The target is an SCP2 domain-containing protein from Rossellomorea, with the sequence: MINHLETLIEQCRSKYHLQLLFPSNPFILDFQCEDQRYTISLSNKECKIVEDPMAHDPQFVIQGNEDMIACLLEGEELLSRMVENNQLDIKGGYRQLLFIESVLWLTRPVVKETVEI

The starting nanobody, numbered sequentially along its chain, is: QVQLQESGGGLVQAGGSLRLSCAASGSSKIFVDMDWDRQAPGKQRELVATITIIGITRYADSVKGRFTISRDNAKNTVYLQMNSLKPEDTAVYYCNAATLDDDGDFEDYWGQGTQVTVSS

Predicted starting complex, target first:
């Protein structure tokens, strides 16, 4: 879990075009997995994993088991698709879902194929 | 100031095609999603199609298979290709674009609308 979130944050920091989507005040995103809660903060100034999740109220929550959240963060499937298939639950608005789906897709660790077979 | 300008509406015979365009100007904003909505006389506005910055599309059941939404992010422009048009597609078509404000709340921008009339 934490390694996937570190990769996500690294991608958010490195992709300047992506930061043009981010608000000035942090957008707080929760991942809730059984008894574990992981919180990330996204802004055009700083992206980070939050050390004290209880200090922040999330604007969007993704709930699921560890395998399903890992599938999402590895870019194997779209957030909206996983929600439709009852693989994940969310709390938040439709537009927040679209925003987070776009962020997760654009930051996925999938390497583009450059070799033709 | 963000401004949305629709074009491509008009009168067409049933079975015909039209292509709507909507260009966003007046800002360097990146839009999370761009939509086409429509409102027929005496009816409520309905979502027709939506497309996100990553190219994910959704369609109303009534237009699925006949309409195609597309987007050129470099031009901040969204398109609606409407094929196999029916009289029930007659409506004012509105362009919408949405992005986050500084507080992480969504702002919507709307065009003035373009009339599409499909004669039987």
């Amino acid at each position: 879990m934490i390694n996937h979130l570190e990769t996500l944050i690294e991608q958010c920091r490195s992709k300047y075009h992506l930061q043009l989507l981010f608000p000035s005040n942090p957008f707080i995103l929760d991942f809730q997995c059984e008894d574990q809660r992981y919180t990330i903060s996204l802004s055009n100034k700083e992206c980070k994993i939050v050390e004290d999740p209880m200090a922040h109220d999330p604007q969007f929550v993704i709930q699921g088991n560890e395998d399903m959240i890992a599938c999402l963060l590895e870019g194997e499937e779209l957030l909206s698709r996983m929600v439709e298939n009852n693989q994940l639950d969310i709390k938040g608005g439709y537009r927040q879902l679209l925003f987070i789906e776009s962020v997760l897709w654009l930051t996925r660790p999938v390497v583009k194929e450059t070799v033709e077979i | 100031q963000v401004q949305l300008q629709e074009s491509g509406g008009g009168l067409v015979q049933a079975g015909g095609s039209l292509r709507l365009s909507c260009a966003a100007s007046g800002s360097s904003k990146i839009f999370v999603d761009m939509d086409w909505d429509r409102q027929a006389p005496g009816k409520q506005r309905e979502l027709v199609a939506t497309i996100t910055i990553i190219g994910i599309t959704r369609y109303a059941d009534s237009v699925k298979g006949r309409f195609t939404i597309s987007r050129d992010n470099a031009k901040n422009t969204v398109y609606l290709q409407m094929n196999s048009l029916k009289p029930e597609d007659t409506a004012v078509y509105y362009c919408n674009a949405a992005t986050l404000d500084d507080d992480g709340d969504f702002e919507d921008y709307w065009g003035q609308g373009t009339q599409v009339t499909v004669s039987s």

All structures and binding outcomes that follow are computed predictions, not measurements.

Predicted binding deteriorates sharply after I54L, a swap in CDR2. The original isoleucine lies against the target's helical residues E101, S102, W105 and L106, whereas leucine reaches only S102 and L106. The binder's V32 and T52 also leave target L98, and a new salt bridge from binder R58 to target E101 does not compensate. Since the two side chains are isomers, shape probably matters here. The starting design remains the incumbent, the best design so far.

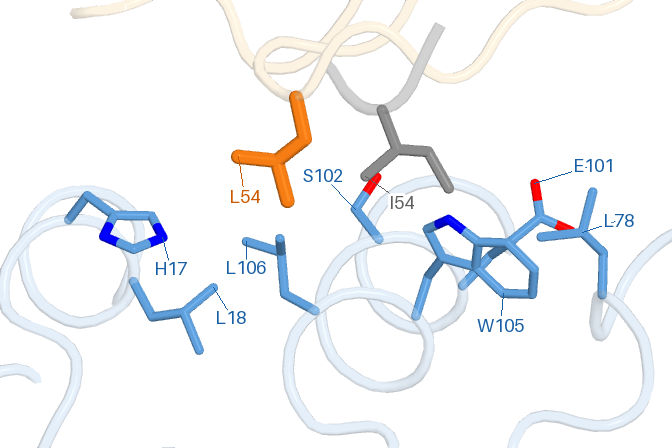
I54L beside target E101, S102, W105 and L106, with the old side chain gray, the new one orange and the target's residues blue. These views use one predicted model apiece and draw its polar contacts as dashes; a bond that most other predictions lack is treated as absent in the text.

Against the incumbent, V32I in CDR1 is predicted to leave binding essentially unchanged. Both residues rest on target L98 and F99. This hydrophobic patch appears to have room for an extra carbon without rewarding it, and valine stays.

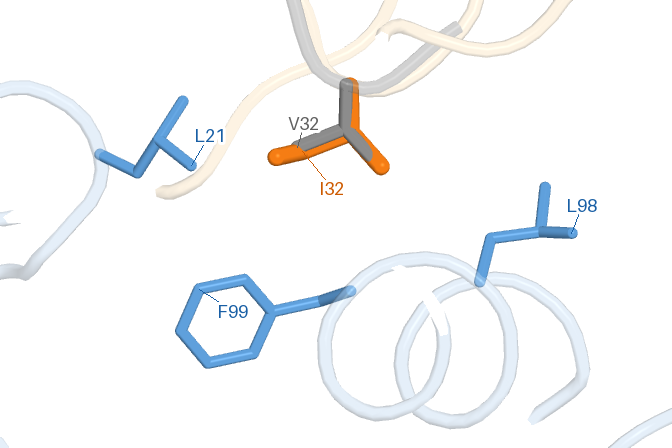
V32I with target L21, L98 and F99.

The A98P mutant, altered in CDR3, should bind about as well as the incumbent. Proline sits against target R95, as alanine does. Elsewhere in the loop, N96 loses its hydrogen bond to target R95 and D102 loosens its hold on target S24, while the G104 backbone gains a bond to target Q96. These shifts may offset one another, and the swap is not kept.

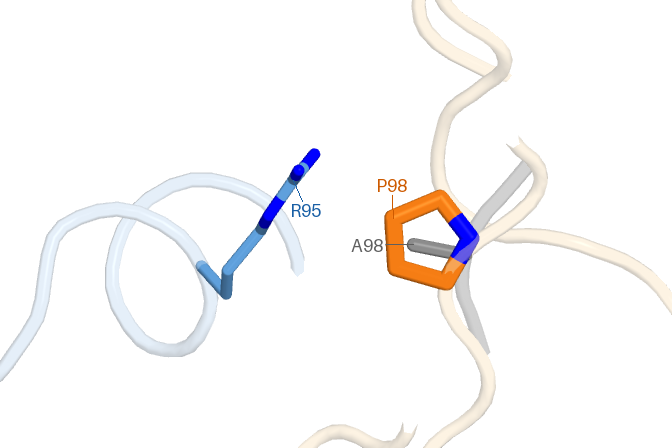
A98P beside target R95.

Relative to the incumbent, D108Y in CDR3 is predicted to disfavor complex formation. Aspartate forms a salt bridge with target R95, which the neutral, bulky tyrosine only grazes, and the binder's A98 also slips off that arginine. The cost plausibly reflects this poorer engagement of R95, so aspartate is retained.

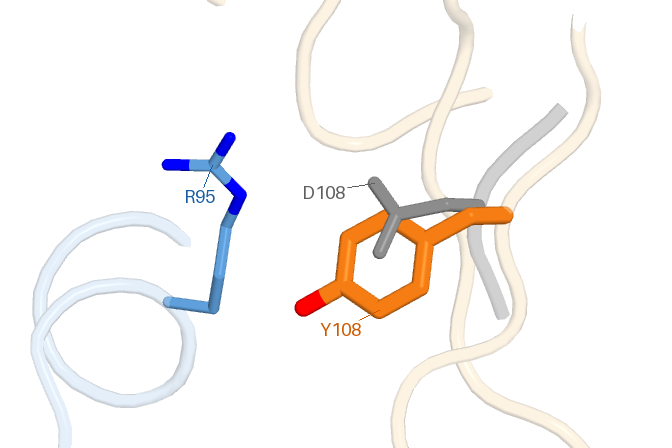
D108Y beside target R95.

Modelled binding falls steeply after F106L, also in CDR3. Phenylalanine spreads its ring across target R95, Q96 and F99. Leucine keeps R95 and Q96 but misses F99, while the backbone of binder D103 gains a hydrogen bond to target Q59. The lost aromatic contact is conspicuous, though one mutant cannot establish it as the cause. The swap is discarded.

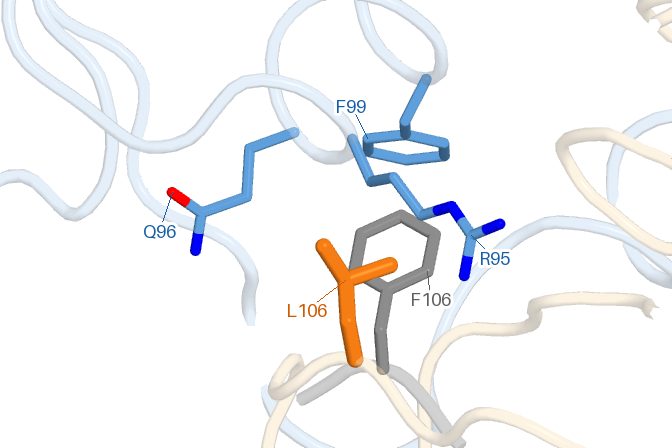
F106L with target R95, Q96 and F99.

F106V is predicted to make the nanobody neither a better nor a poorer binder than the incumbent. Valine touches only target R95, and the backbones of binder D103 and G104 bond to target Q59 and Q96, respectively. Because valine also gives up F99, that loss alone cannot explain the leucine result. The bond to Q96 may compensate, but the contacts do not settle the matter, and phenylalanine stays.

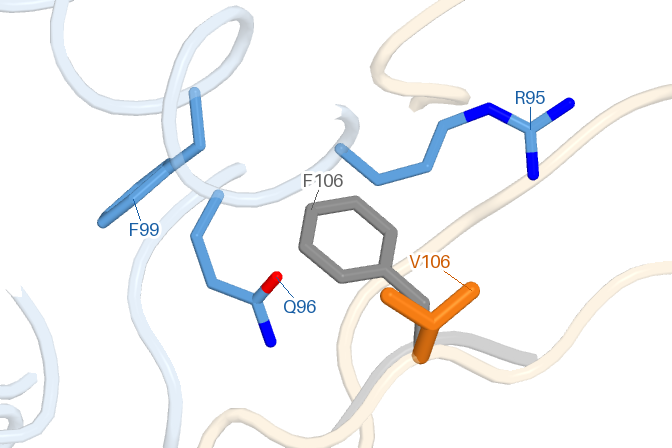
F106V with target R95, Q96 and F99.

The mutant combining I30V, I56F, D101H and D103S should bind less avidly than the incumbent. In CDR1, V30 preserves the contacts with target L20 and L21, and in CDR2, F56 adds target W105 to the existing contact with L78. In CDR3, H101 stays peripheral and S103 drops the hydrogen bond to target N25. Binder T52 also leaves target L98. No single swap can be blamed, and none is carried forward.

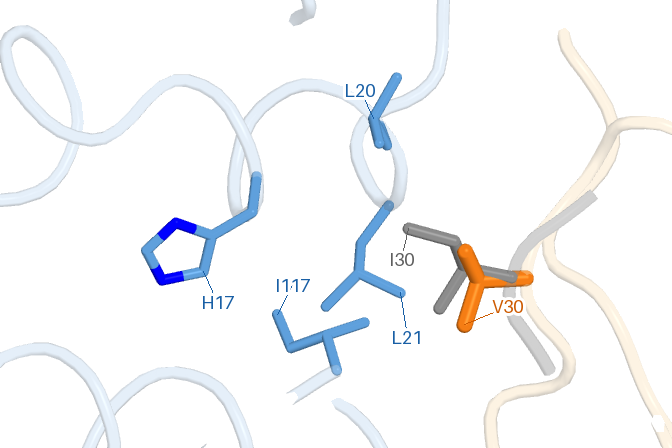
I30V with target H17, L20 and L21.

In the model, D102R in CDR3 leaves complex formation largely unaffected. Arginine gives up aspartate's side-chain hydrogen bond and close contact with target S24, yet the backbone still pairs with that of S24 and N25. Tolerance of a charge reversal suggests that this position works mainly through its main chain. The incumbent stands.

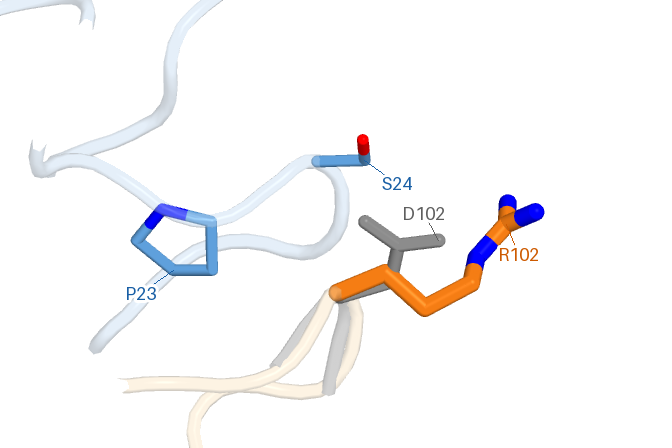
D102R near target P23 and S24.

Predicted binding deteriorates greatly after I53L, I54L, A98L and D103N together. In the incumbent, these positions meet target L21, the helix bearing W105, R95 and N25, respectively. The mutant cannot be placed reliably on the target, so its contacts are unknown. I54L is costly alone and may be responsible, although the others could contribute. All are dropped.

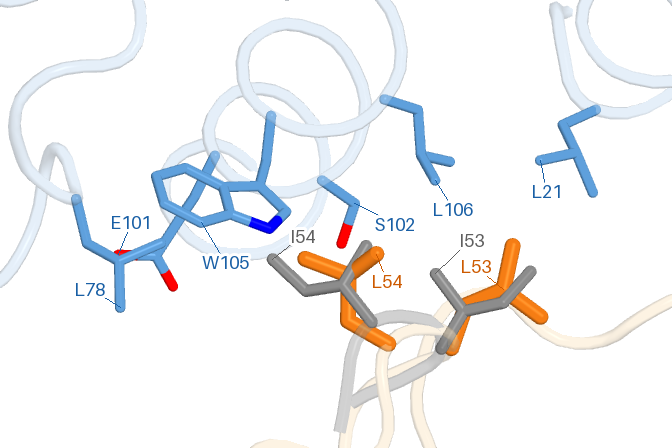
I54L and I53L with target L21, E101, S102, W105 and L106.

Against the incumbent, D103G is predicted to give an equivalent binder. Removing this CDR3 side chain abolishes the hydrogen bond to target N25 and leaves only glancing contact with N25 and Q59. The bond therefore seems dispensable, as polar contacts exposed to water often are. With no gain, the swap is not adopted.

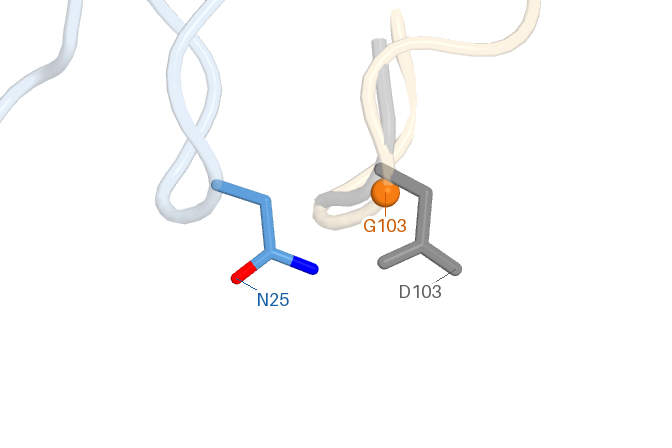
D103G beside target N25.

The I30T mutant should bind much as the incumbent does. Threonine, branched like isoleucine but smaller and polar, still lies against target L20 and L21, and its backbone now bonds to that of L20. This CDR1 position apparently tolerates some polarity, but isoleucine is retained.

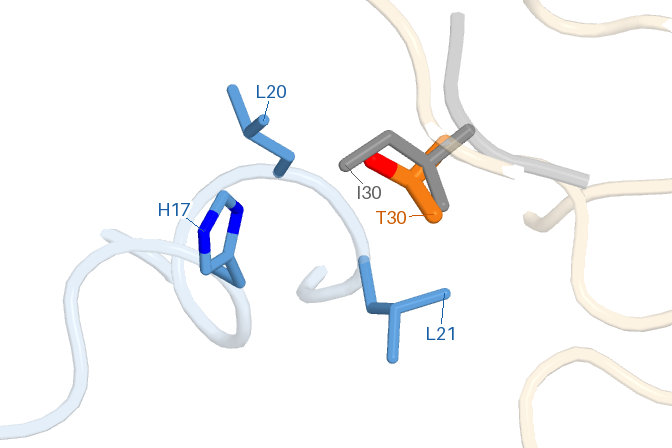
I30T with target H17, L20 and L21.

Together, I30V, D33L, T52M and F106Q are expected to disfavor complex formation. V30 and M52 keep their predecessors' contacts. Binder L33 still meets target L98 but cannot form aspartate's salt bridge with target R95, and the bridge from binder D35 disappears too. Glutamine at 106 leaves target Q96 and F99 and bonds to the backbone of Y94 and R95. Poorer charge pairing around R95 may contribute, but no swap is isolated, and the set is rejected.

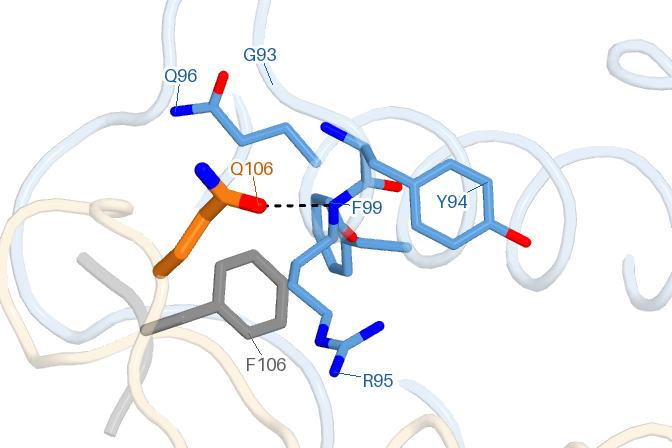
F106Q with target G93, Y94, R95, Q96 and F99.

Modelled binding remains comparable after K29R, T52R, G104A and D105L. Binder R52 adds a salt bridge to target E101 and a bond to the backbone of target L98, while A104 settles against target P23 and F27. Binder R29 only skims the surface, and L105 makes no lasting contact. Meanwhile, binder I30 loses target L21, and D33 fits less closely against target R95 and L98. Gains and losses may cancel, and the incumbent is unchanged.

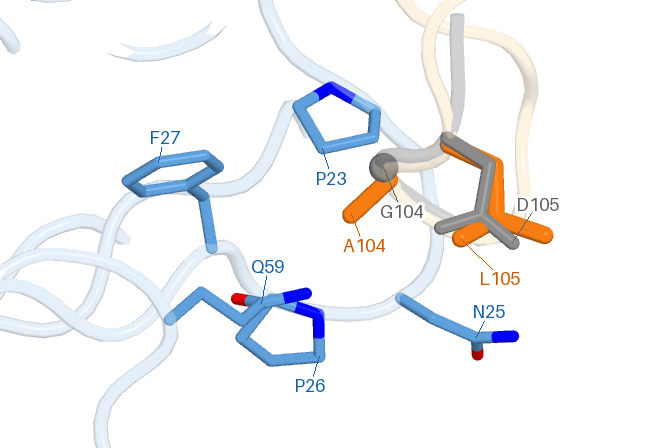
G104A and D105L with target P23, N25, F27 and Q59.

The combination of R58L, A98T, D103S and D108Q is predicted to make a poorer binder than the incumbent. Leucine at 58, in CDR2, cannot supply arginine's hydrogen bond to target S80. T98 stays against target R95, but S103 loses the bond to target N25 and Q108 the salt bridge to R95. That last loss echoes D108Y, although the accompanying swaps prevent a firm attribution. None is kept.

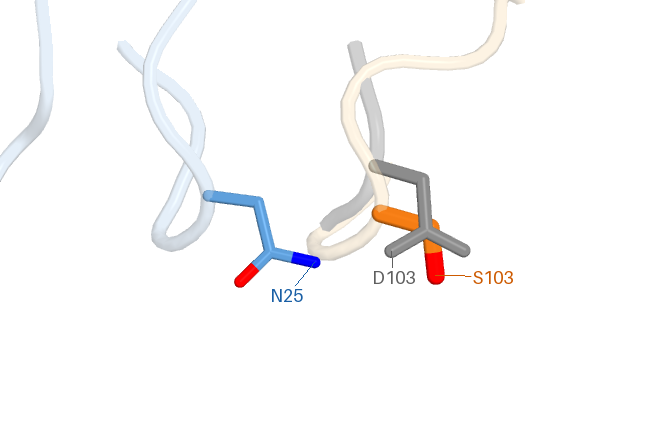
D103S beside target N25.

The mutant carrying R58I, G104R, F106L and D108E should bind less tightly than the incumbent. Binder E108 preserves the salt bridge to target R95, and R104 extends along target N25, P26, F27 and Q59. However, I58 loses the bond to target S80, and leucine at 106 touches only R95. F106L, damaging alone, is a reasonable suspect, and the set is discarded without revealing what each swap does individually.

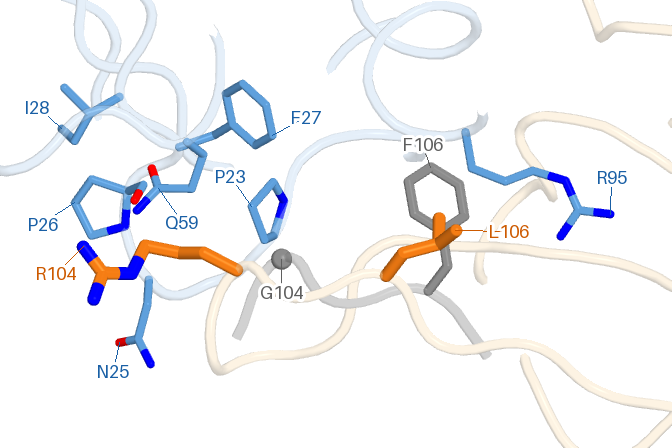
G104R and F106L with target N25, P26, F27, Q59 and R95.

Relative to the incumbent, D33Q in CDR1 appears in the model to leave complex formation unaffected. Glutamine replaces the salt bridge to target R95 with a hydrogen bond and withdraws from target L98. Binder D35 and N96 also release R95, though D108 keeps its bridge. The arginine thus seems not to need all its acidic partners, and the lost bridges alone are unlikely to explain the mutant containing D33L. Aspartate stays.

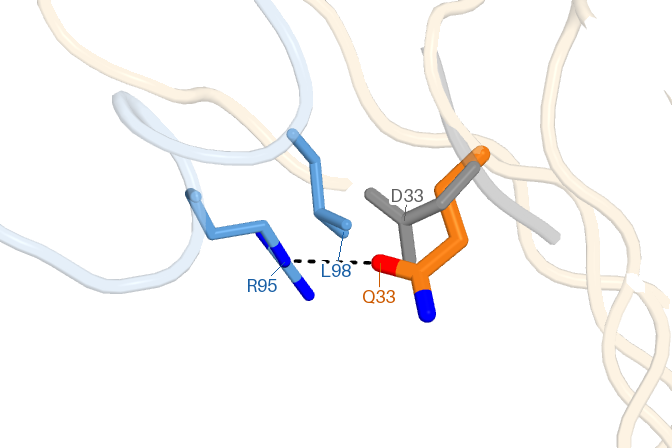
D33Q with target R95 and L98.

Predicted binding improves after G104A alone. Glycine only brushes target P23, F27 and Q59, whereas alanine's methyl group nestles against P23 and F27, and binder L100 now reaches F27 too. The methyl probably fills a small nonpolar gap and may also steady CDR3. Its earlier appearance alongside K29R, T52R and D105L brought no net gain, suggesting that those swaps masked the benefit. This mutant becomes the incumbent.

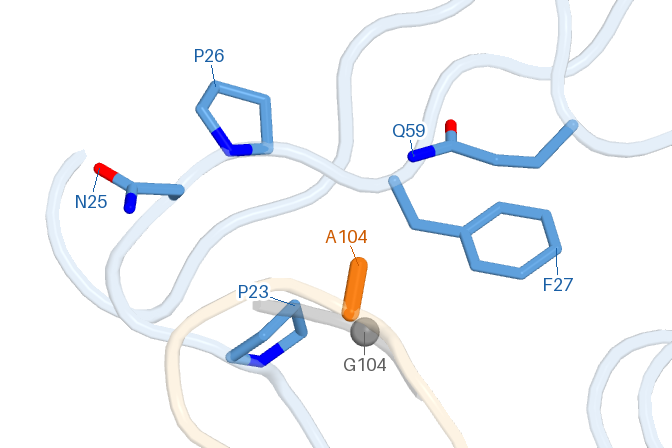
G104A with target P23, N25, F27 and Q59.

Against this new incumbent, I30L, I53V, I56V and L100T together are predicted to give a better binder. L30 keeps target L20 and L21, and the smaller V53 and V56 still meet target L21 and L78, respectively. In CDR3, T100 relinquishes target F27 but holds P23 and F99 and adds a hydrogen bond to the backbone of L21. Binder K29 also gains a bond to the backbone of target F22. Satisfying these backbone groups while preserving hydrophobic contact may explain the gain, but the credit belongs to the set, which joins G104A in the incumbent.

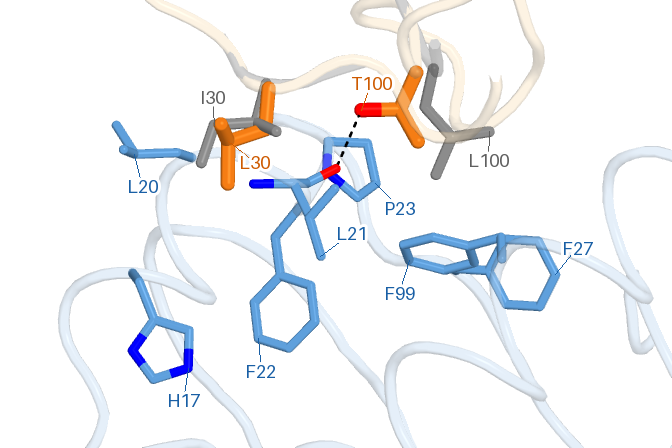
L100T and I30L with target L20, L21, F22, P23, F27 and F99.

The D101E mutant should bind less avidly than that incumbent. In CDR3, aspartate grazes target P23 and S24, and the longer glutamate grazes only S24. The neighboring binder D102 loses a hydrogen bond to S24, but D102R tolerated a similar loss, so the contacts do not readily explain the decline. The swap is not kept.

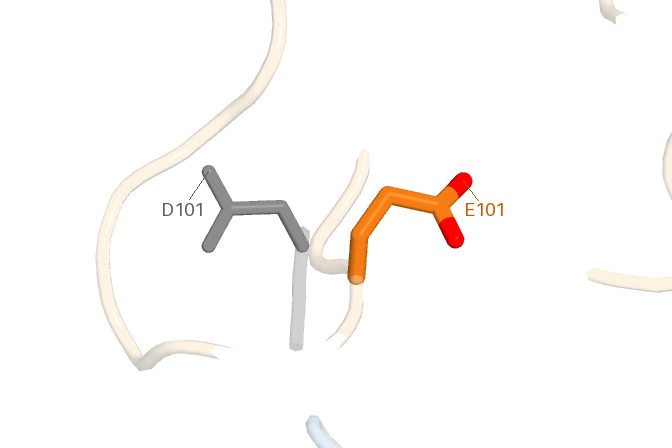
D101E, with no target residue close enough to be drawn.

The best design overall carries I30L, I53V, I56V, L100T and G104A, and is predicted to bind far better than the start, through a confidently modelled interface. Its sequence is: QVQLQESGGGLVQAGGSLRLSCAASGSSKLFVDMDWDRQAPGKQRELVATITVIGVTRYADSVKGRFTISRDNAKNTVYLQMNSLKPEDTAVYYCNAATTDDDADFEDYWGQGTQVTVSS

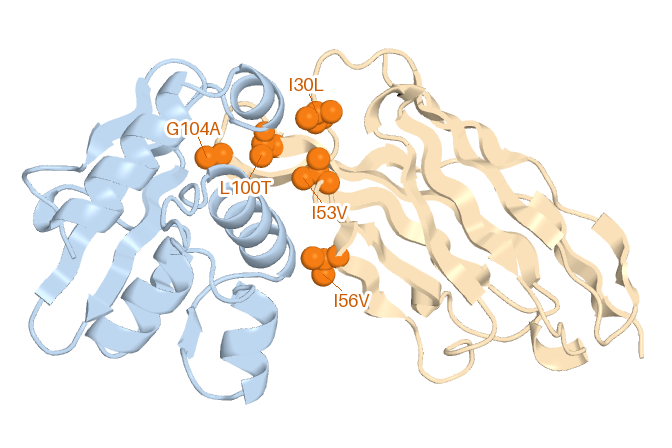
The final complex, with the target pale blue, the binder pale orange and the side chains that differ from the start as orange spheres.

The predictions favor a binder that covers this target's hydrophobic patches with well-fitted side chains. Binder position 54 prefers isoleucine to leucine against target S102, W105 and L106, and position 104 prefers alanine to glycine against target P23 and F27. Aliphatic residues at 30, 32, 53 and 56 cover target L20, L21, L78, L98 and F99, with some latitude in size. Phenylalanine at 106 spans target F27, R95, Q96 and F99, although valine is tolerated in the starting design.

Among polar contacts, the predictions favor keeping an acid at binder position 108 opposite target R95, while the charge at 33 is more negotiable. The target loop from L20 to N25 offers backbone partners to binder K29, L30, T100 and D102, with threonine supported only as part of a combination. The side chains at 102 and 103 appear to matter little. The swaps to avoid are leucine at 54 or 106, tyrosine at 108 and glutamate at 101, a reminder that even chemically conservative changes can carry a predicted cost on this surface.